Side-chain substitutions in a nanobody against a bacterial tetraphosphatase

The target was bis(5'-nucleosyl)-tetraphosphatase (symmetrical) from Bacillota.

Target sequence: MNLETLSRKLSQTLSPPRFQHSLRVMNFARELARHYQIPEEPVAVAALMHDVAREKDGPEMLALASSYQIPILPLDKKAPVLLHGQVGAELLKREWAITAEPVLEAVAYHVTGAPKLGIVGELTIIADFAEPARQFFAAQVARELAFRNRLAALKYIYTQKIRYILDAGFLLHPLTLEARNMLLLNESGEE

Starting nanobody, numbered sequentially along the chain: EVQLVESGGGLVQPGGSLRLSCAASGFTFEYYLLSWVRQAPGKGLEWVSYINPDGTVTNYADSVKGRFTISRDNSKNTLYLQMNSLRAEDTASYYCARTAQYDPFDVVWGQGTLVTVSS

Folding the sequences together gives this model.
């Protein structure tokens, strides 16, 4: 299914504001892909489709995760929205004929991050946080960092997300912690 | 359809009290952070208060701290704002807002309810 057909079908699946966000994330992610000299199509598909399951309500999200045999952690029961990446990736495979592993990985982990994330996933996270209509200060900083050093941008994004989660009294997903720690270990040359 | 409907606004004298309510429908209420945001006439939006999903974390803008109390009743899908010791500068339209965990940018807004503090 080509990008134009995916976009048209997605516009019928998501609310107009969520679809417009998805377009902006895709366009920004394509710009980043060009900057880092990687193929645009996997990044564009991942960014466009990253929120395909985002608007499913909590009970439906949990039911889909269960039917897809996605592990449901105690924190997911308190915040089913945390599952929309993994549910979305499975939905893409089952209903959208999208099977490219870098795309599925990027969608699956765009919410939490992951310690071993490929560049398609990295650029998807950056674009989701920093697409041009995001006007809060942290998005502006991340957008500037994105074109200088994508790993610095990721470290900044994970740090800002963790601060938000802690300040709001939300549960912190262990993958987000592990993702930030892996970036720090790699900066020092640690394995 | 996701909806947030505020009520309880009105005209009140300085020093008085009002209790605002926000009735929520179309989503699982207990999964979301809820906020009150206000807009004085001719001004921008000002964040007032938020409360996390289980009500264990609350926070307030300095301008209302000690006078306003946010609460929620997850069994009734309702958010509240108790406003005491009201001042003229509290005059504004008050909006209920919903945000999800990990996504502070996905905000659903109510229609607002007007509070006028005037003698």
């Amino acid at each position: 299914m080509n990008l134009e057909t995916l976009s048209r079908k997605l516009s019928q699946t998501l609310s107009p504001p969520r679809f417009q966000h998805s377009l902006r994330v895709m366009n920004f992610a394509r710009e980043l892909a060009r900057h880092y000299q990687i193929p645009e199509e996997p990044v564009a598909v991942a960014a466009l489709m990253h929120d395909v399951a985002r608007e499913k309500d909590g009970p439906e999200m949990l039911a889909l995760a269960s039917s897809y045999q996605i592990p449901i952690l105690p924190l997911d029961k308190k915040a089913p929205v945390l599952l929309h990446g993994q549910v979305g990736a499975e939905l893409l495979k089952r209903e959208w004929a999208i099977t490219a592993e870098p795309v599925l990985e990027a969608v699956a982990y765009h919410v939490t991050g992951a310690p071993k994330l490929g560049i398609v996933g990295e650029l998807t996270i950056i674009a989701d946080f920093a697409e041009p209509a995001r006007q809060f200060f942290a998005a502006q900083v991340a957008r500037e960092l994105a074109f200088r050093n994508r790993l610095a941008a990721l470290k900044y994004i994970y740090t800002q997300k963790i601060r938000y989660i802690l300040d709001a009294g939300f549960l912190l997903h262990p993958l987000t912690l592990e993702a930030r720690n892996m970036l720090l270990l790699n900066e020092s040359g640690e394995e | 359809e996701v909806q947030l409907v505020e009520s309880g606004g009105g005209l009140v004298q300085p020093g008085g009290s009002l209790r605002l309510s926000c009735a929520a429908s179309g989503f699982t209420f207990e999964y979301y952070l809820l906020s009150w945001v206000r807009q004085a006439p001719g001004k921008g939006l000002e964040w007032v208060s938020y409360i996390n999903p289980d009500g264990t974390v609350t926070n307030y803008a300095d301008s209302v701290k000690g006078r306003f109390t946010i609460s929620r009743d997850n069994s009734k899908n309702t958010l509240y704002l108790q406003m005491n010791s009201l001042r003229a500068e509290d005059t504004a339209s008050y909006y209920c807002a919903r945000t999800a965990q990990y996504d502070p940018f996905d905000v659903v807004w109510g229609q607002g309810t007007l509070v006028t503090v005037s003698s």

Nothing was measured in a laboratory: every structure and outcome here is a computed prediction.

The first variant carried Thr28His in CDR1, where the threonine had hydrogen bonded to the target's Asp57. The predicted outcome for engagement of the target was essentially no change, and the starting design was kept. The histidine rested against the target's Asp57 and Pro59, so packing may have made up for the lost bond.

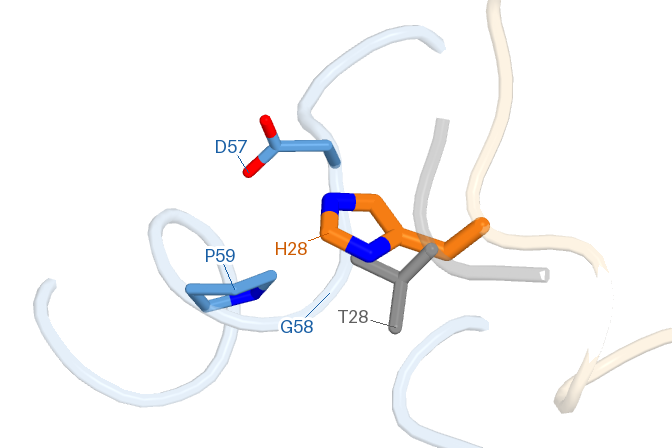
Thr28His is shown near Asp57, Gly58 and Pro59, with the old side chain in gray, the new one in orange and target residues in blue. Dashes in these pictures mark polar contacts in a single prediction; the text goes by what most predictions agree on, which may be fewer bonds.

Thr28Ser, Pro53Ser, Val57Thr and Gln101Tyr were made together. The old residues had touched the target's Asp57, Phe170, Gly169, and Ala79 with Phe170, respectively. With these changes, predicted affinity fell. Tyr101 kept the glutamine's partners, but both serines only grazed the target and Thr57 made no lasting contact. The binder's Asp54 gained a salt bridge to the target's Lys78, which apparently did not offset the thinner packing.

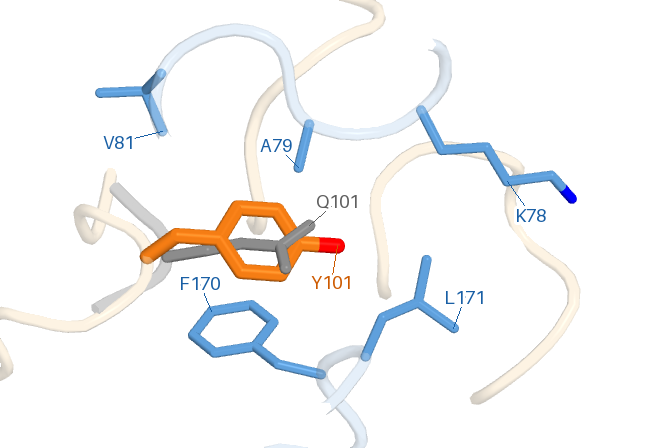
Gln101Tyr is shown with the target's Lys78, Ala79, Val81 and Phe170.

Another variant combined Tyr102Phe, Asp103Glu, Phe105Trp and Asp106His in CDR3. Tyr102 had lain against the target's Leu82, Val111, Ile165 and His173, bonding to the His173 backbone. Both aspartates had paired with the target's Arg18 and Arg54, and Phe105 had touched its Phe129, Arg134 and Phe136. These substitutions strongly disfavored predicted binding, and no reliable complex emerged. Removing a hydroxyl and a negative charge could each have mattered, but their effects were not separated.

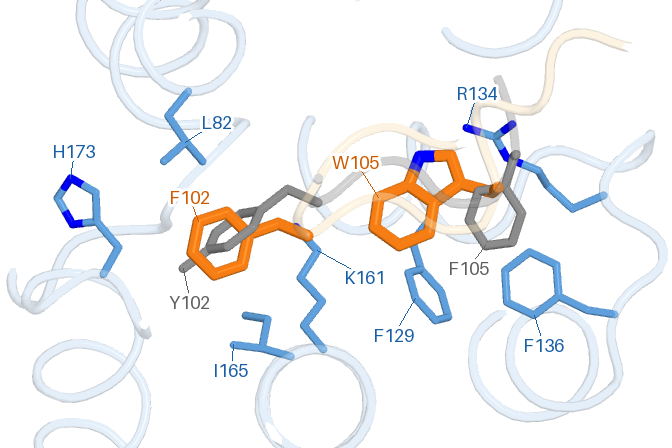
Tyr102Phe and Phe105Trp are shown with the target's Leu82, Phe129, Phe136, Ile165 and His173.

Leu33Ser, Asn52Ser, Gln101Val and Asp103Ala altered all three binding loops. Leu33 and Gln101 had packed against the target's Phe170, Asn52 had brushed the same loop, and Asp103 had bridged to the two arginines. Versus the starting design, this variant was predicted to be much the weaker binder. Its placement was too uncertain to assign contacts, although the loss of an acid beside the arginines was one plausible cause.

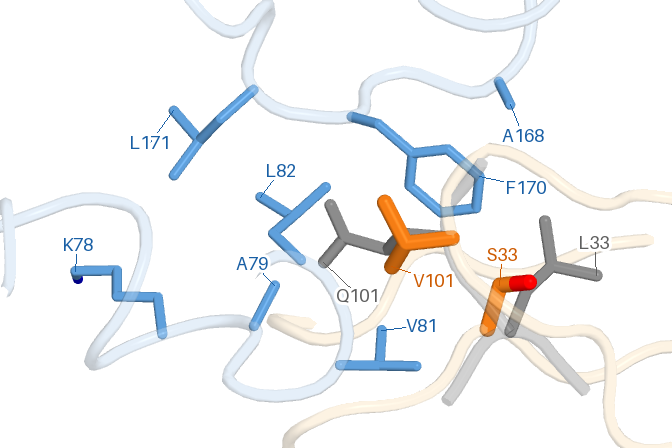
Gln101Val and Leu33Ser are shown with the target's Ala79, Val81, Ala168 and Phe170.

Pro104Tyr replaced a CDR3 proline that lay against the target's Tyr164. Against the starting design, it likely tied on predicted binding and was not kept. The tyrosine reached the target's Phe129 and Phe136 as well as Tyr164. However, the binder's Arg98 now sat near the target's Arg54, and its Asp103 near the target's Asp128. Repulsion between these like charges may have cancelled the added aromatic packing.

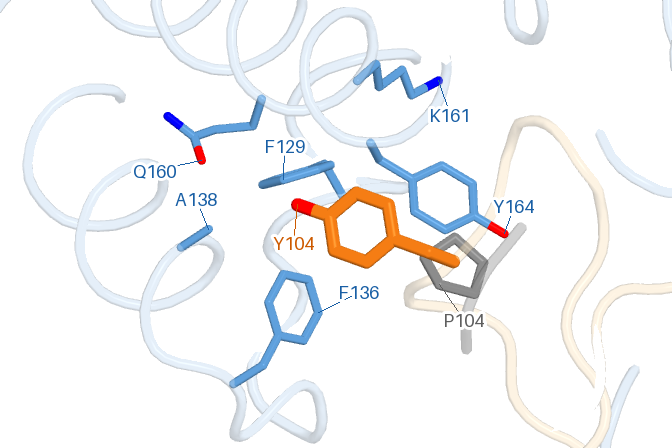
Pro104Tyr is shown with the target's Phe129, Phe136 and Tyr164.

Asn52Thr, Pro53Ser, Gln101Glu and Asp106Glu came next. The first three positions had bordered the target's Phe170, while Asp106 had formed salt bridges with its Arg18 and Arg54. The modelled association deteriorated sharply, leaving no dependable arrangement of the two proteins. A charge at position 101 might have suited its nonpolar neighbors poorly, but no single substitution could be blamed.

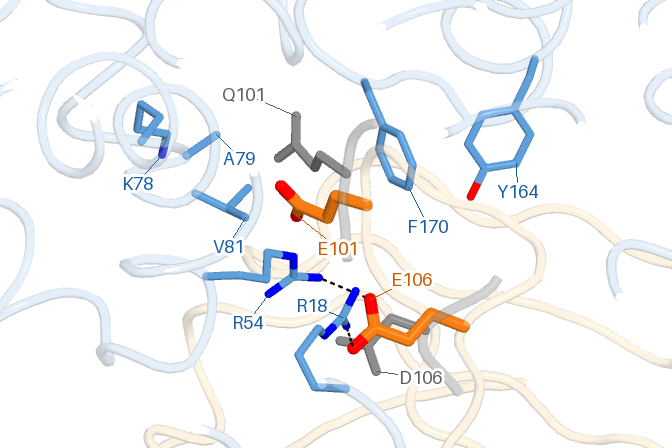
Gln101Glu and Asp106Glu are shown with the target's Arg18, Arg54, Ala79 and Phe170.

Tyr32Lys changed a CDR1 residue that had no persistent contact with the target. The predicted outcome for engagement was a large loss, and the binder could no longer be placed with confidence. Direct contacts did not explain this. The aromatic ring may have supported the binding loops in a way that a flexible, charged lysine could not.

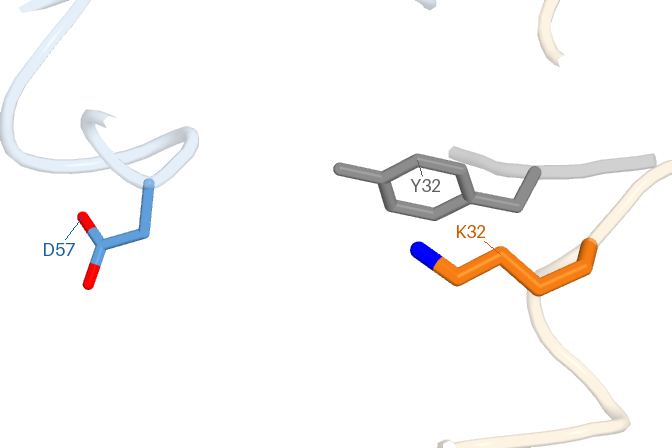
Tyr32Lys is shown with the target's Asp57.

Phe29Leu altered another CDR1 residue with no regular partner on the target. Predicted affinity held steady, and the starting design remained the best design so far. The leucine also stayed clear of the target, while the binder's Tyr102 traded packing on the target's His173 for Thr176. A smaller hydrophobic side chain seemed adequate at position 29.

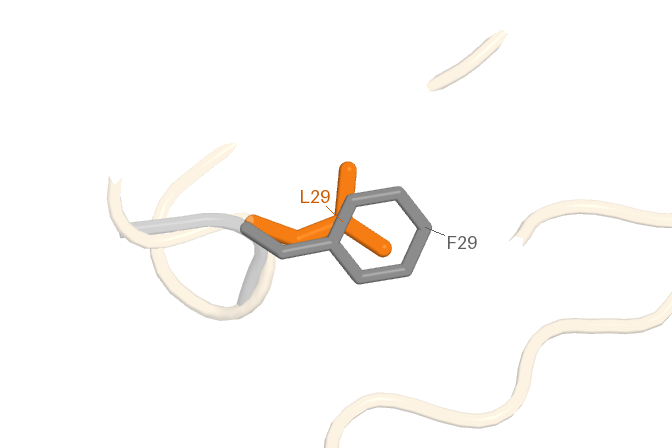
Phe29Leu is shown with no target residue near enough to draw.

Gln101Ala shortened the side chain that had touched the target's Ala79 and Phe170. This substitution favored predicted binding, and the variant became the best design so far. Alanine kept only the Phe170 contact, but the neighboring Tyr102 gained a hydrogen bond to the backbone of the target's Leu171, and the binder's Tyr50 packed against the target's Asp167. A methyl group probably suited this nonpolar spot better than a long amide and let the loop settle.

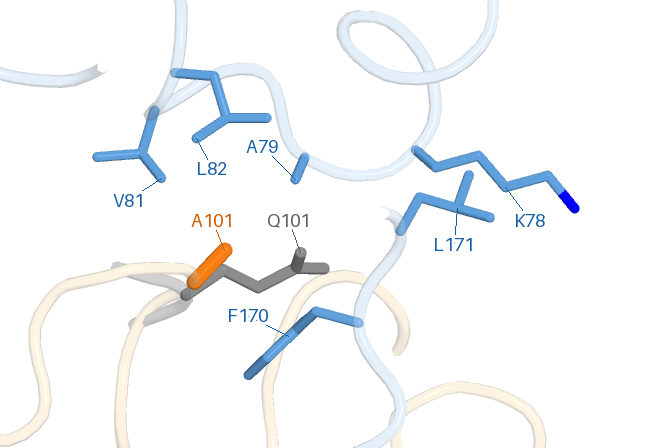
Gln101Ala is shown with the target's Ala79, Phe170 and Leu171.

Pro104Glu and Phe105His were added to the Ala101 design. The proline had touched the target's Tyr164, and the phenylalanine its Phe129, Arg134 and Phe136. Versus the best design so far, this variant was probably the stronger binder by prediction, and both substitutions were carried forward. Glu104 still lay against Tyr164, while His105 retained only Phe136. The contacts did not account for the gain, though more polar side chains may have suited a surface bearing several basic residues.

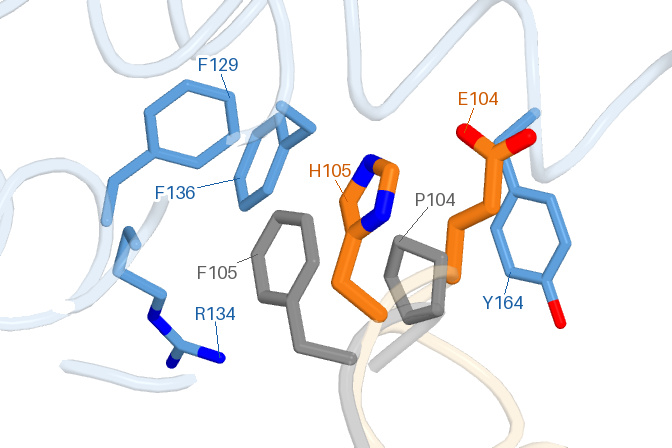
Pro104Glu and Phe105His are shown with the target's Phe129, Arg134, Phe136 and Tyr164.

Tyr31Leu and Leu33Val reduced two CDR1 side chains. Tyr31 had spread across the target's Gly58, Lys78 and Pro80, and Leu33 now touched its Ala168 and Phe170. Against the best design so far, the pair likely lost on predicted binding by a wide margin. Leu31 reached only Pro80, and Val33 only Phe170. The flat tyrosine ring may have covered its patch better than a branched chain could, although neither change was tested alone.

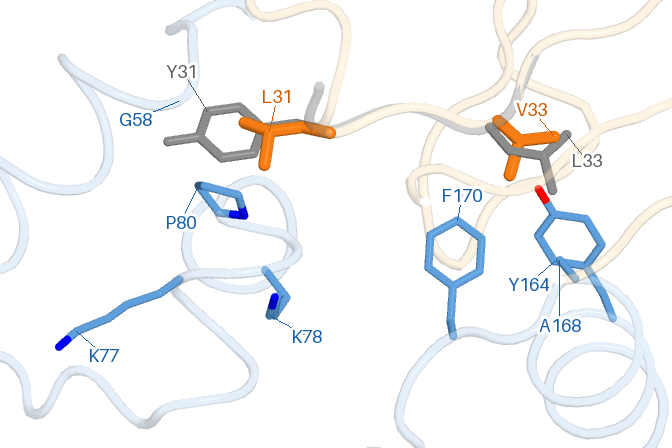
Tyr31Leu and Leu33Val are shown with the target's Gly58, Lys78, Pro80, Ala168 and Phe170.

Tyr50His, Ala101Trp, Tyr102Trp and Glu104Leu formed the next variant. Tyr50 had bonded to the backbone of the target's Asp167, and Tyr102 to those of its Leu171 and His173. Ala101 and Glu104 had rested on the target's Phe170 and Tyr164. The modelled association worsened greatly, and no credible complex was obtained. Two adjacent tryptophans may have crowded the site, and both tyrosine hydroxyls were gone as well.

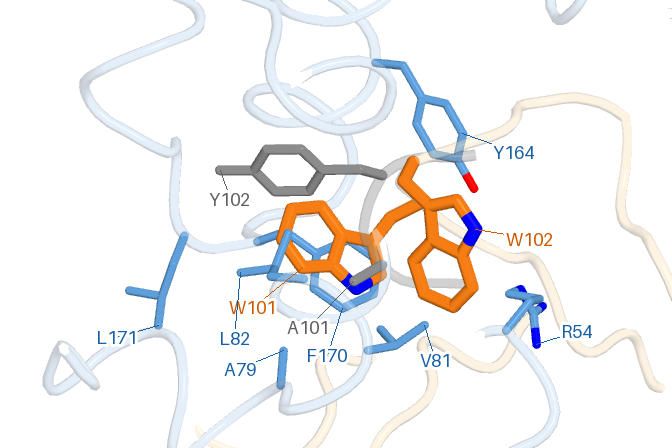
Ala101Trp and Tyr102Trp are shown with the target's Leu82, Tyr164, Phe170 and Leu171.

Thr99Leu, Tyr102Met, His105Leu and Asp106Thr all lay in CDR3. Thr99 and His105 had packed against the target's Tyr164 and Phe136, Tyr102 had lain by its Leu82 and Ile165, and Asp106 had paired with its Arg18 and Arg54. The predicted outcome was a severe loss of engagement, with the binder's position unresolved. Methionine lacks the tyrosine's hydroxyl and threonine cannot form salt bridges, so two anchors were probably removed at once.

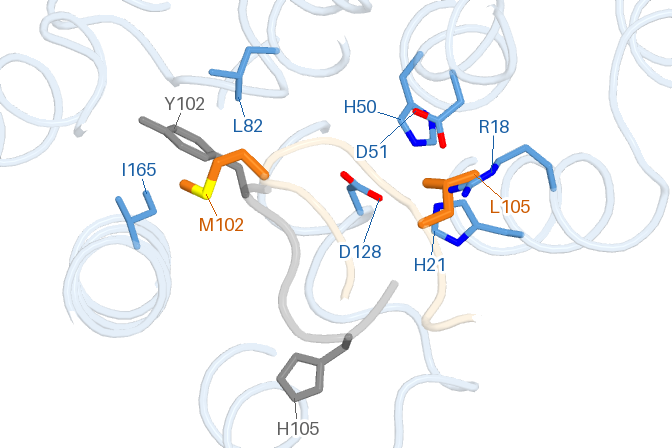
Tyr102Met and His105Leu are laid onto the earlier design's pose, with the target's Arg18, Leu82, Asp128 and Ile165.

Tyr31Glu was paired with Asp103Leu. Tyr31 had covered the target's Gly58, Lys78 and Pro80, whereas Asp103 by now only skimmed its Arg134 and Tyr164. Predicted affinity fell steeply, and the model gave no trustworthy contacts. Glutamate was probably a poor replacement for the ring, and leucine may have been ill suited to a position near an arginine.

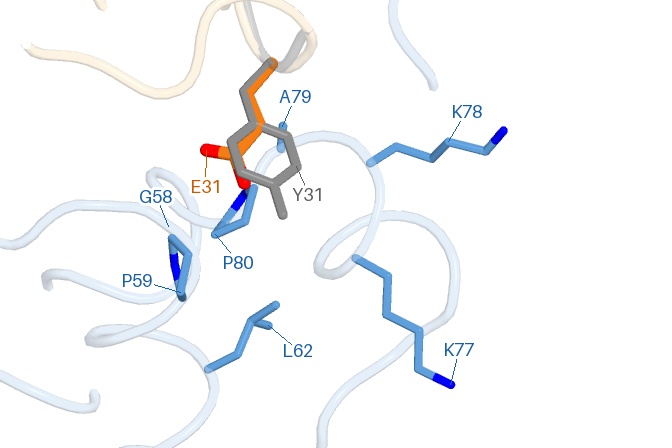
Tyr31Glu is laid onto the earlier design's pose, with the target's Gly58, Lys78 and Pro80.

Phe29Leu, Leu33Gly, Thr99Ser and Ala100Ser were then combined. Phe29 had stood apart from the target, and Leu33 had touched its Ala168 and Phe170. Thr99 had packed against the target's Tyr164, to which the Ala100 backbone was bonded. Together these substitutions favored predicted binding, and all four entered the best design so far.

Ser100 kept the backbone bond and added a hydrogen bond to the target's Arg54, while Gly33 and Ser99 made only glancing contact. The binder's Asn52 now bonded to the backbone of the target's Gly169, and Tyr50 shifted its bond from the target's Asp167 to Ala168. Tyr102 lost its bond to the target's Leu171. Smaller side chains may have let CDR2 approach more closely, but the gain belonged to the group. It also suggested that the earlier Tyr31Leu and Leu33Val loss was not simply due to less bulk at position 33.

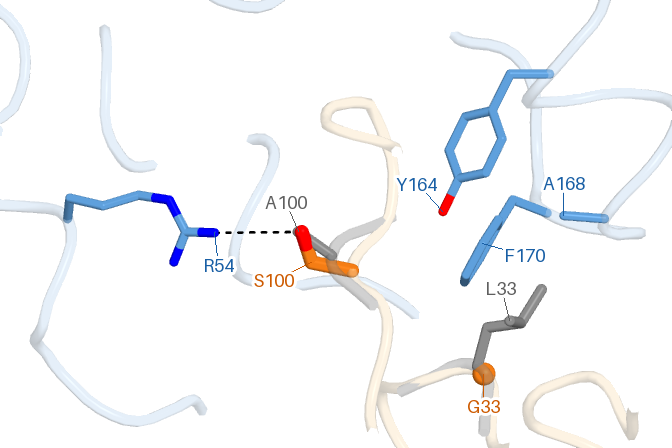
Ala100Ser and Leu33Gly are shown with the target's Arg54, Tyr164, Ala168 and Phe170.

Phe27Tyr, Tyr50Lys, Asn52Tyr and Asn59Asp followed. Tyr50 and Asn52 had bonded to the backbone at the target's Ala168 and Gly169, while Phe27 and Asn59 had lightly touched its Asp57 and Asp167. Versus the best design so far, this variant was predicted to be the weaker binder. Tyr52 found a bond to the Asp167 backbone, but Lys50 hardly reached the target and Asp59 lost contact. The binder's Thr28 and Ser100 also lost their bonds to the target's Asp57 and Arg54, suggesting that the disturbance spread beyond CDR2.

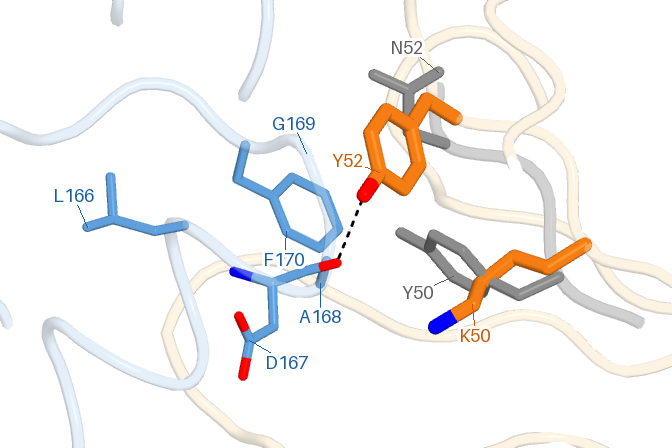
Asn52Tyr and Tyr50Lys are shown with the target's Asp167, Ala168, Gly169 and Phe170.

Asn52Asp and Asp106Glu were two chemically modest changes. Asn52 had bonded to the backbone of the target's Gly169, and Asp106 had bridged its Arg18 and Arg54. Against the best design so far, the pair likely lost heavily on predicted binding. Glu106 preserved both salt bridges, whereas Asp52 made no sustained contact. This pointed toward position 52, since aspartate cannot donate a hydrogen bond as asparagine does, although a cost from the longer Glu106 was not excluded.

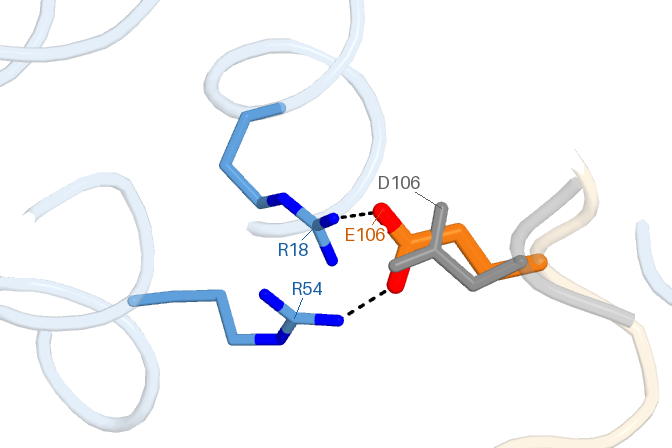
Asp106Glu is shown with the target's Arg18 and Arg54.

Tyr31His, Asn52Ala, Tyr102Phe and Asp103Ser were made on the same background. Tyr31 had covered the patch around the target's Pro80, and Asn52 had bonded to its Gly169. Tyr102 had bonded to the target's His173 backbone and Thr176, and Asp103 now paired with its Arg134. The modelled association deteriorated markedly, with no convincing placement of the binder. Losing several hydrogen bonds and a salt bridge together was a likely reason.

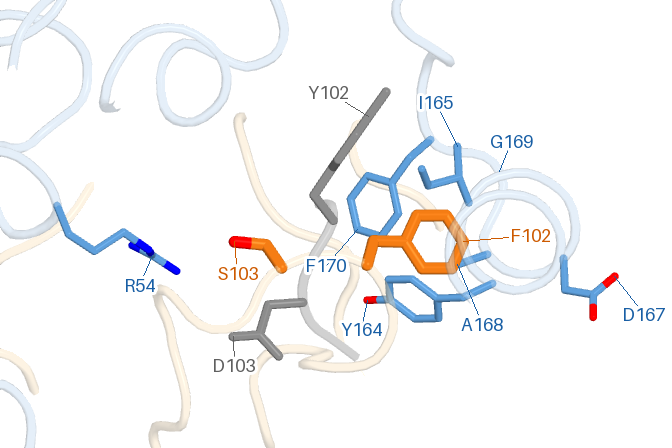
Tyr102Phe and Asp103Ser are laid onto the earlier design's pose, with the target's Arg54, Tyr164, Ile165 and Phe170.

The best design overall carried Phe29Leu, Leu33Gly, Thr99Ser, Ala100Ser, Gln101Ala, Pro104Glu and Phe105His. It was predicted to bind far better than the starting nanobody, and its interface was modelled with confidence.

Final sequence: EVQLVESGGGLVQPGGSLRLSCAASGFTLEYYGLSWVRQAPGKGLEWVSYINPDGTVTNYADSVKGRFTISRDNSKNTLYLQMNSLRAEDTASYYCARSSAYDEHDVVWGQGTLVTVSS

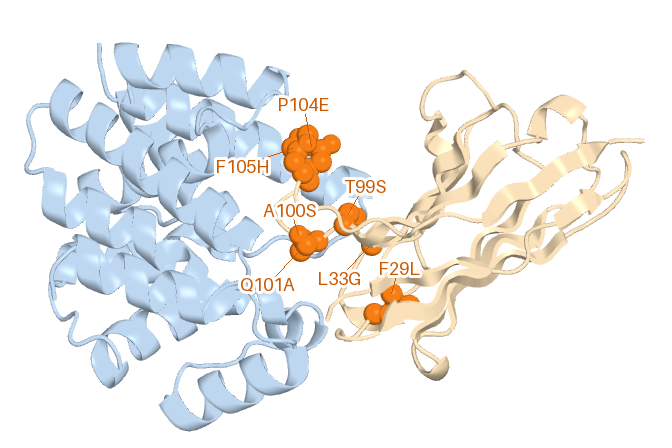
The final complex is shown with the target in pale blue, the binder in pale orange and side chains that differ from the start as orange spheres.

For this target, the predictions favored a binder with tyrosine at 102, packed among the target's Leu82, Val111, Thr112 and Ile165 and bonded to its His173 backbone and Thr176. They favored aspartates at 103 and 106, facing the target's Arg134 and its Arg18 and Arg54, and a tyrosine at 31 across its Gly58, Lys78 and Pro80. Every variant that replaced one of these four fared much worse, though always alongside other substitutions.

Along the target's Ala168 to Phe170 stretch, the predictions favored Tyr50 and Asn52 as hydrogen-bond donors to the backbone, with Pro53 and a small Ala101 against the Phe170 ring. Gln101Ala was the only gain traced to one substitution. Small residues at 33 and 99 with a serine at 100 were favored as a group, as were Glu104 and His105 as a pair, while positions 28, 29 and 104 tolerated some variation. The changes to avoid were a lysine in place of Tyr32 and, less certainly, bulk or charge at 101, an acid at 52, and removal of the interface tyrosines or aspartates.